# Designing a minibinder against a phage tail protein

Target, phage tail protein (possibly a single domain of it): MYKIIISVNNNEEVWTLPHCPPDFPIPQPEQHHETYEGLSRDYRRIGPLGLRHMEWTALLPVHRYPFMPSEASADGWAYVDFFDRWRDKKMPFRLIVLDSKGAARLNMPVTVNSFDVTVRKNGDLEYSIAVTEYRFIT

Starting minibinder: MSFTPDEARKGMASYRKEGFDDNTIFRALVHKSKKFLRNGQISPEEHRAIFRVLAEAYPESAEAYLKNQ

Here is the predicted structure of the unmutated complex.
Amino acid sequence: MYKIIISVNNNEEVWTLPHCPPDFPIPQPEQHHETYEGLSRDYRRIGPLGLRHMEWTALLPVHRYPFMPSEASADGWAYVDFFDRWRDKKMPFRLIVLDSKGAARLNMPVTVNSFDVTVRKNGDLEYSIAVTEYRFIT
Amino acid sequence: MSFTPDEARKGMASYRKEGFDDNTIFRALVHKSKKFLRNGQISPEEHRAIFRVLAEAYPESAEAYLKNQ
Repeated sequence: MYKIIISVNNNEEVWTLPHCPPDFPIPQPEQHHETYEGLSRDYRRIGPLGLRHMEWTALLPVHRYPFMPSEASADGWAYVDFFDRWRDKKMPFRLIVLDSKGAARLNMPVTVNSFDVTVRKNGDLEYSIAVTEYRFIT
Repeated sequence: MSFTPDEARKGMASYRKEGFDDNTIFRALVHKSKKFLRNGQISPEEHRAIFRVLAEAYPESAEAYLKNQ
């Protein structure tokens, strides 16, 4: 089972998400090659790696469940506030995905394209999120 | 279509009929209003008007929410 950690602003806030959905995708970047015609044959220009994109849906419980990491909060609205606060400040987040051995399978800055929340009958939250890799200009 | 104080009142009634507790109702409708504000579908003034309706209905939830801002 993966553990998902979101941080912002050089770890000013760090949150472990309470639920990692099954089959959590680890994205691979597309490479944007070009093909062009030469006089006697076609040629291929190796292009840059594109930005990675991810979407997933998961729970933000308002109750404590056995599947939750011990460091995760059972205050689902606190996670909503965290995302709202830093999106309003136009700050990138850092997405970290750890495997069961604690090795980072993903560790990248991201921007949040969308974040949507619905409420289940028992008060637990479901959210869907779409993120895109953020690259600093260098 | 936009989100208005009257739609917030209707939303409160609808959630209450479904059996949701006060804090859940408050937070769900505040979240909707902030989403409309972020998307440019309502103005900051319209968001404040919606928040006022929600805060008058759920003063304890509003107080707790504002402390965490």

All structures and binding effects described here were predicted by computation, and none is an experimental result.

## The binder's second helix and the loop before it

The first design combined F20H and R27M in the starting binder, and the pair was predicted to be harmful. Binder F20, in a loop, had rested against target V119, R120 and K121, whereas the smaller, more polar histidine reached only K121. On helix 2, binder R27 had lain against target W77 and formed a salt bridge with target D81. Methionine kept the tryptophan contact but had no charge to offer the aspartate. Binder H31 also shifted, leaving target F115 and V117 to touch W77 and hydrogen-bond with D81 and D84. Neither change could be blamed alone, and the starting sequence remained the current lead.

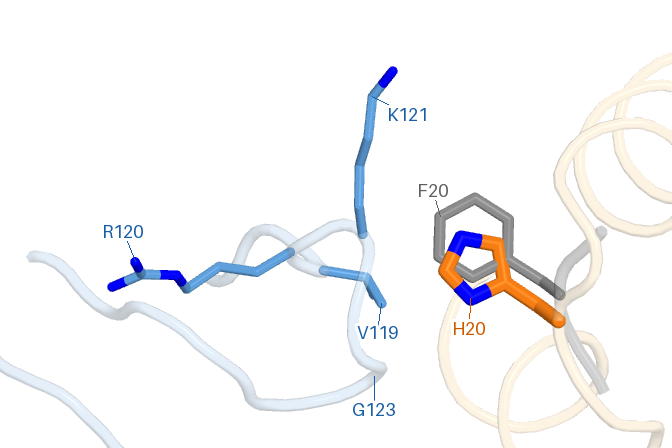
F20H is shown beside target V119, R120, K121 and G123, with the old side chain gray, the new one orange and target residues blue. The close-ups each come from a single predicted structure, whose polar contacts are dashed; a bond that most other predictions lack is treated as absent in the text.

The next design carried R27F alone, which was predicted to be very harmful. No reliable bound arrangement emerged, so only the old contacts offered clues. Arginine had supplied both a flexible stem for target W77 and a positive tip for target D81. A rigid phenyl ring could not replace the salt bridge and may also have fitted poorly.

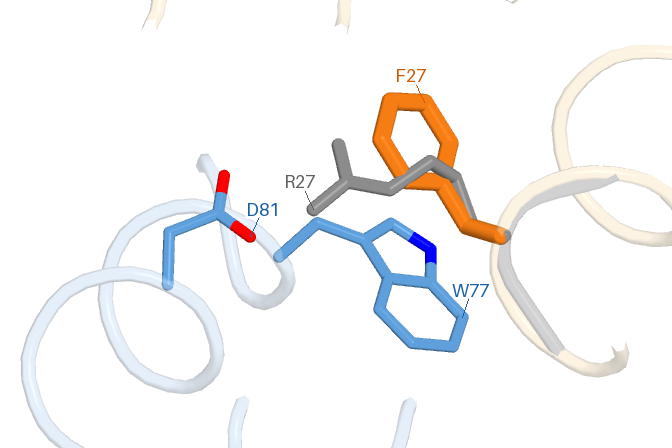
R27F is overlaid on the earlier design's pose, near target W77 and D81.

A28E, one step along helix 2, came out as strongly harmful in the prediction. Binder A28 had only grazed target W77 and V119, and the glutamate variant could not be placed with confidence. The alanine probably occupied a tight, nonpolar spot, where a longer side chain would be crowded and a charge poorly hydrated.

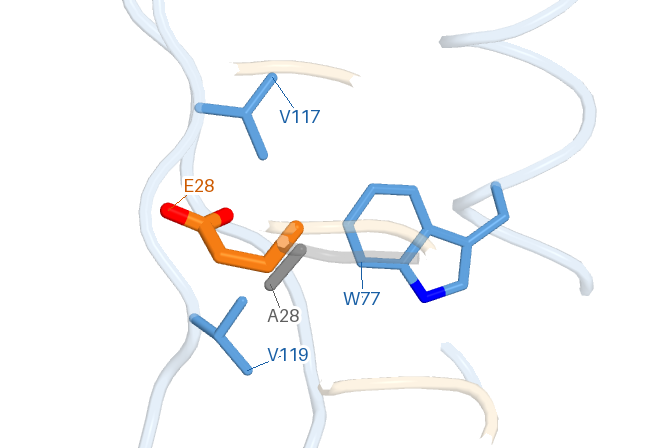
A28E appears with target W77, V117 and V119.

Pairing F20I with R38N was predicted to be harmful, and it left the binding geometry uncertain. Isoleucine removed the flat ring that had covered target V119, R120 and K121. Asparagine removed the charge through which binder R38, farther along helix 2, had paired with target D84 and D88. Either loss could have outweighed any relief of the repulsion between that arginine and target R87.

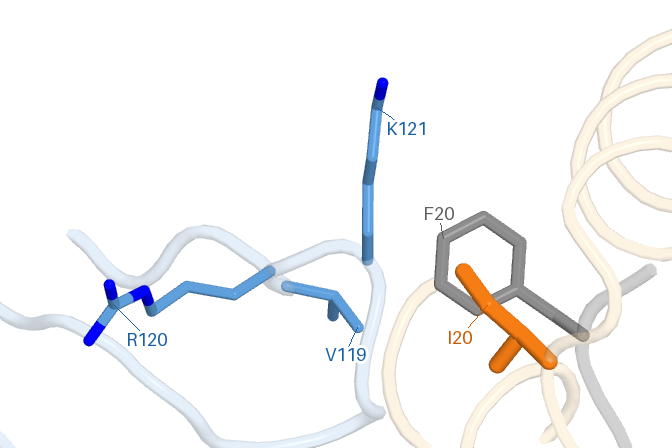
F20I is drawn next to target V119, R120 and K121.

For R27S, the prediction was a harmful effect. The model gave no dependable complex, but a short, neutral serine would be unlikely to cover target W77 and could not form a salt bridge with target D81. Both a small polar residue and a large aromatic one had now fallen short of arginine, suggesting that reach, flexibility or charge mattered here.

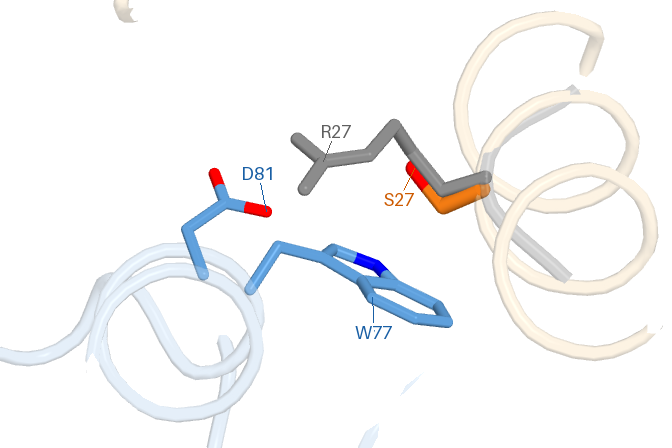
R27S is superimposed on the earlier design's pose beside target W77 and D81.

Y15F and F20D together were predicted to be severely harmful. Binder Y15, on helix 1, had made no lasting contact with the target, while F20 had lain along target V119 to K121. Trading that hydrophobic ring for a short, strongly hydrated carboxylate seemed the likelier cause. With no trustworthy pose and no separate test, however, an effect of Y15F on the binder's fold could not be excluded.

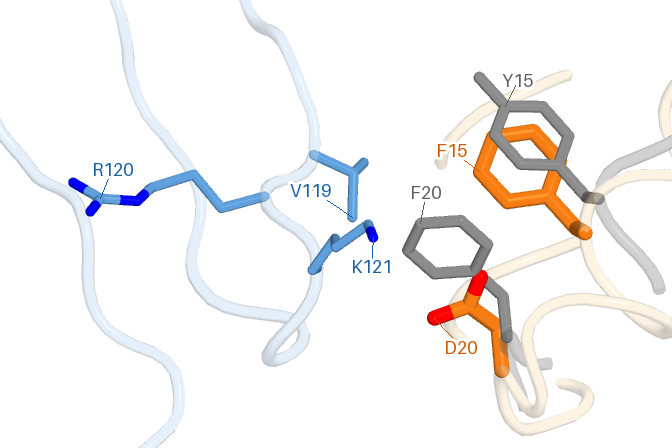
F20D and Y15F are shown with target V119, R120 and K121.

K34G was predicted to be harmless, performing about as well as the current lead, and it was not carried forward. Binder K34 had only brushed target D84 and D88. Glycine made no steady contact, while binder H31 picked up a hydrogen bond to target D84. In this background the lysine apparently contributed little, and helix 2 tolerated a residue that usually weakens helices.

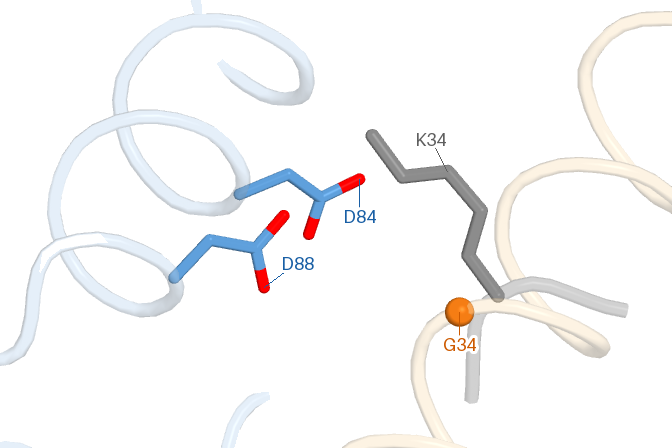
K34G is pictured near target D84 and D88.

A design with K17R and F20H also emerged as harmless in the prediction, and neither change was kept. Binder position 17, on helix 1, engaged the target with neither side chain, and H20 again touched only target K121. Histidine therefore seemed tolerable in the loop. That cast suspicion on R27M in the first design, although the different partner changes prevented a clean comparison.

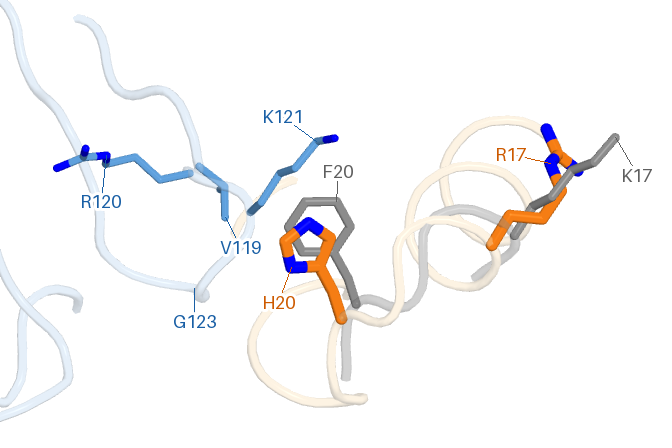
F20H and K17R appear with target V119, R120, K121 and G123.

## The target surface around W77

T24W and R27M, both on helix 2, were together predicted to be very helpful. Binder T24 had touched only target V119. Tryptophan spread across target V62, W77, V119 and G123 and hydrogen-bonded to the backbone of G123. An indole suits such a site because it combines a broad nonpolar face with an NH donor. Binder M27 lay against target W77 and D81, without the former salt bridge.

The neighbors rearranged as well: binder A28 and H31 settled against target W77, and binder F20 left target V119, R120 and K121 while gaining G123. The new contacts pointed to W24 as the main contributor, but it was never tested alone, and methionine may have suited this altered arrangement. The design became the current lead, with both changes retained.

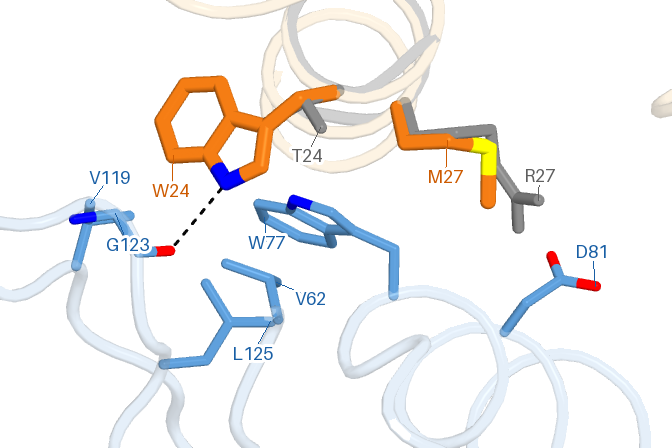
T24W and R27M are shown with target V62, W77, D81, V119, G123 and L125, with the old binder overlaid on the new pose.

F20M with W24Y was predicted to be highly harmful relative to this new lead. No convincing complex was obtained. Tyrosine is aromatic, but its smaller ring and differently placed donor might not reproduce the coverage of W24 or its bond to target G123. Binder F20 simultaneously lost the ring that had rested on target N122 and G123, so the cost could have come from either position.

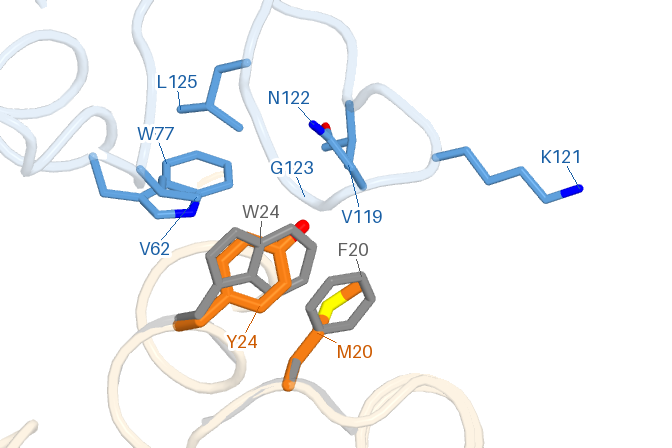
W24Y and F20M are laid onto the earlier design's pose, among target residues including V62, W77, V119, N122 and G123.

The single change M27L had a very harmful predicted effect. Where methionine had contacted target W77 and D81, leucine contacted target D75. Farther along the helix, binder H31 lost its contact with target D84, and binder K34 exchanged salt bridges with target D84 and D88 for a pairing with D81. Leucine is similar to methionine in size and also nonpolar, so its branched shape probably fitted less well and displaced the helix.

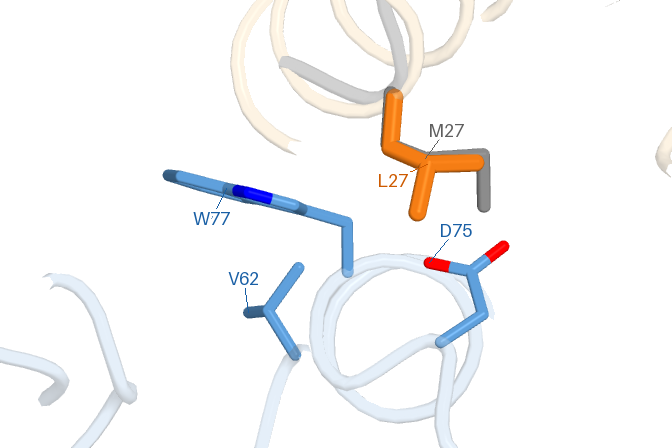
M27L is drawn with target V62, D75 and W77, with the old binder superimposed on the new pose.

N23H was predicted to be helpful. Binder N23, on helix 2, had lacked a steady partner, whereas histidine lay against target D75 and hydrogen-bonded to it. The imidazole plausibly gave enough reach and surface to engage this loop aspartate. Elsewhere, binder H31 swapped packing against target D84 for a hydrogen bond, binder K34 lost its salt bridge to D84, and binder R38 came near the like charge of target R87. The balance was still favorable, and N23H joined the current lead.

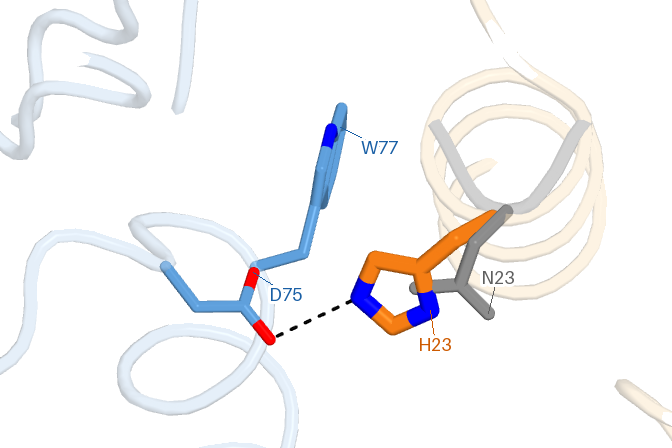
N23H appears beside target D75 and W77.

## The target's acidic face and the binder's periphery

H47Q, on helix 3, was predicted to be harmless but brought no gain, so it was left behind. Neither histidine nor glutamine held a contact with the target, consistent with a position that had little role in recognition.

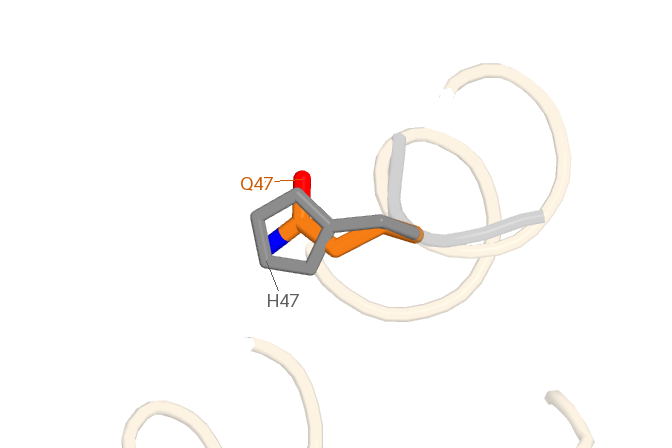
H47Q is shown with no target residue close enough to draw.

Combining M27W and K34L gave a strongly harmful prediction. The variant had no well-defined bound position. Tryptophan may have been too bulky for the space that binder M27 filled against target W77 and D81, in keeping with the earlier phenylalanine result. Leucine also removed the salt bridge from binder K34 to target D88. Glycine had been tolerated there, but before that bridge had formed, so K34L could not be cleared.

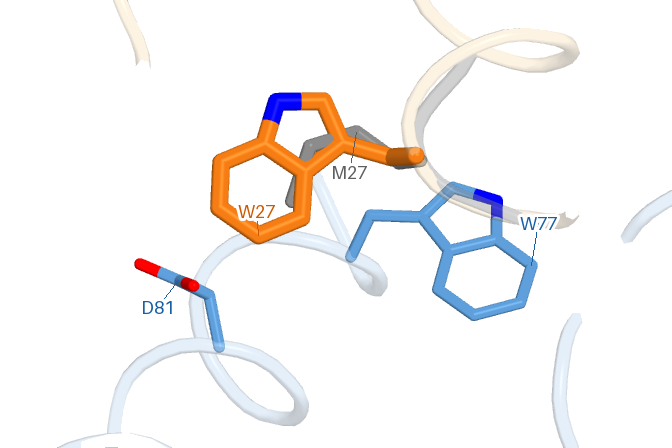
M27W is overlaid on the earlier design's pose near target W77 and D81.

F20M and Q69E were jointly predicted to be very harmful, and the model could not settle on a complex. Binder F20 had rested on target G123, while Q69, the binder's last residue, had hydrogen-bonded to target D81 and leaned on R85. Glutamate would replace an amide donor with a negative charge beside that aspartate. Repulsion was a plausible explanation, but F20M had now appeared in two large setbacks and remained a suspect too.

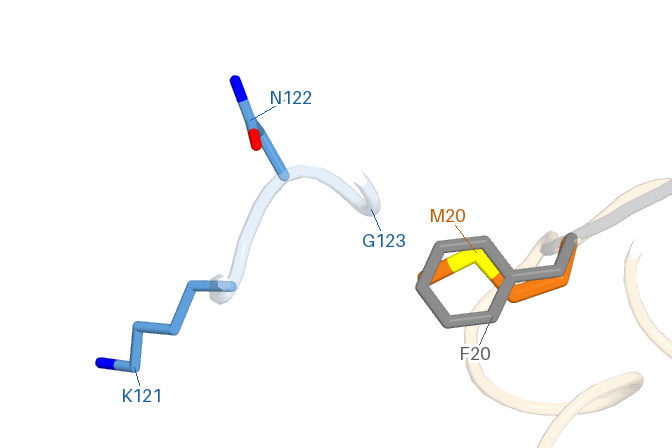
F20M is placed on the earlier design's pose beside target K121, N122 and G123.

For A28R together with Q69R, the predicted effect was severely harmful. The new contacts could not be established. Binder A28 had sat directly against target W77, and the poor results with both glutamate and arginine suggested a lack of room for a long, charged residue of either sign. Q69R might additionally have disturbed the contacts of the binder's tail with target D81 and brought a positive charge near target R85.

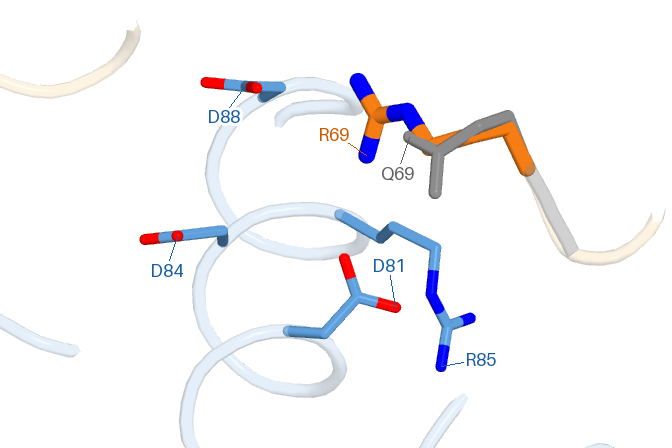
Q69R is superimposed on the earlier design's pose with target D81, D84, R85 and D88.

On its own, K17R was predicted to be harmless, and the current lead stayed unchanged. The exchange preserved the positive charge on helix 1, and as before, neither residue formed a lasting contact with the target.

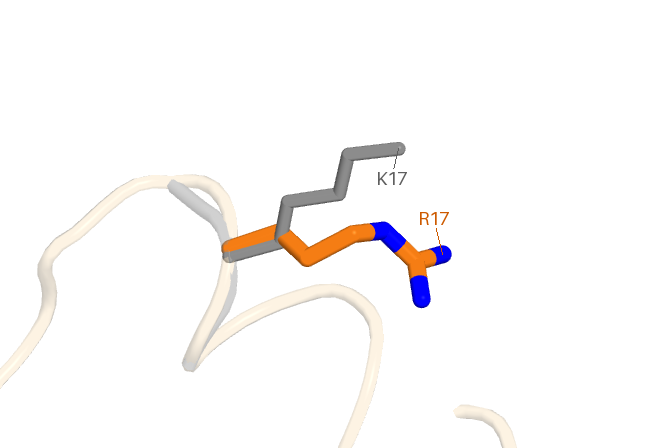
K17R is pictured with no target residue within drawing range.

R38H plus Q69K was predicted to be harmful. The shorter, mostly neutral histidine lost the salt bridges from binder R38 to target D84 and D88 and found no replacement. Binder K69 gave up the hydrogen bond to target D81 and only skimmed target R85 and K89, both positive like itself. New contacts from binder Y65 to target D81 and from binder N68 to target R85 evidently did not compensate, though the share of each change was unresolved.

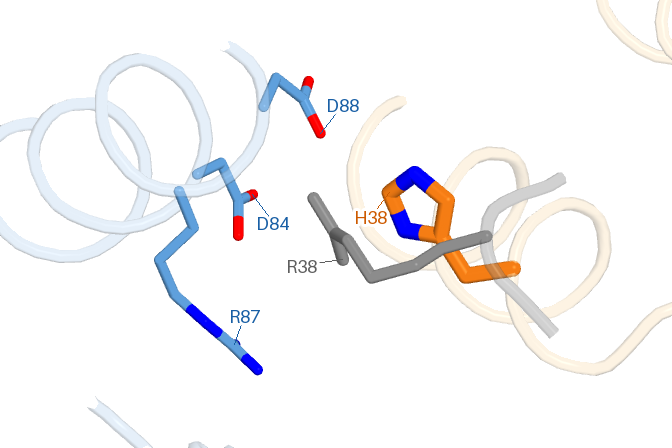
R38H is drawn near target D84, R87 and D88.

E7D and S61E, on helices 1 and 4, were predicted to be helpful as a pair, and both entered the current lead. Neither position held a steady target contact before or after. Binder F20 gained contact with target N122, and binder H31 moved its hydrogen bond from target D84 to D81, against which it now also rested. Any effect was presumably indirect, and the contacts did not explain how it arose.

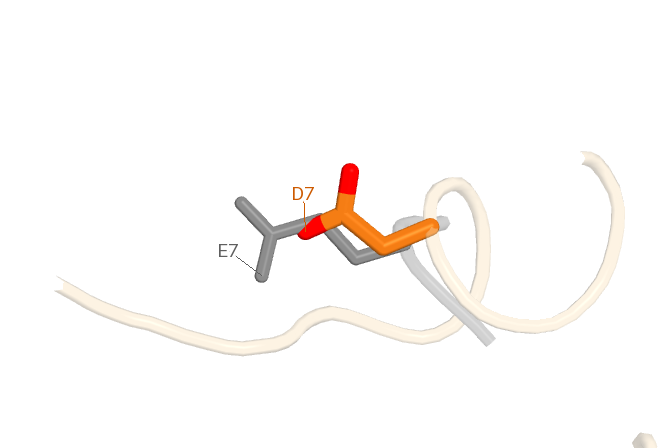
E7D is shown with no target residue near enough to include.

## The interface as a whole

The best design carried E7D, N23H, T24W, R27M and S61E. It was predicted to be far better than the starting binder, and its interface was modelled with confidence.

Its sequence was: MSFTPDDARKGMASYRKEGFDDHWIFMALVHKSKKFLRNGQISPEEHRAIFRVLAEAYPEEAEAYLKNQ

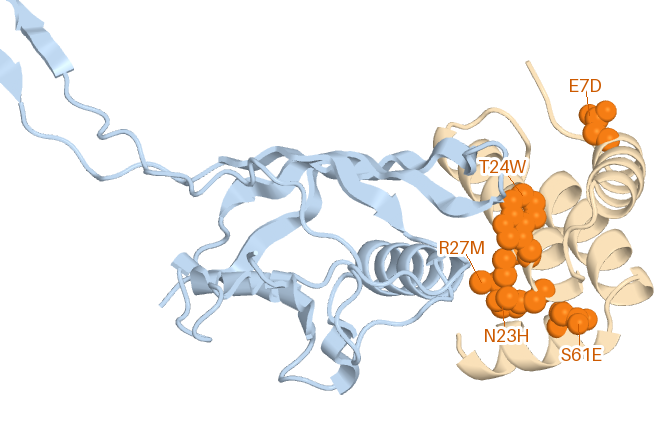
The whole final complex has the target in pale blue and the binder in pale orange, with orange spheres marking side chains that differ from the start.

The predictions favored a binder whose second helix covered the nonpolar surface around target W77 and met the nearby aspartates with donors and positive charges. At the center, they favored tryptophan at binder position 24, spanning target V62, W77, V119 and G123, together with a flexible, unbranched methionine at 27 and a small alanine at 28. An aromatic F20 in the binder's loop covered target N122 and G123.

Around that center, the preferred partners were polar: binder H23 for target D75, binder H31 for target D81 and its neighbors W77, V80 and D84, and positive binder K34 and R38 for target D84 and D88. The amides of binder N68 and Q69 hydrogen-bonded to target D81.

The predictions argued against leucine, serine or a bulky aromatic at binder position 27, and against long, charged residues at 28. Less certainly, because the changes came in pairs, they discouraged shrinking W24, removing the ring at 20, neutralizing R38 or placing a charged side chain at 69.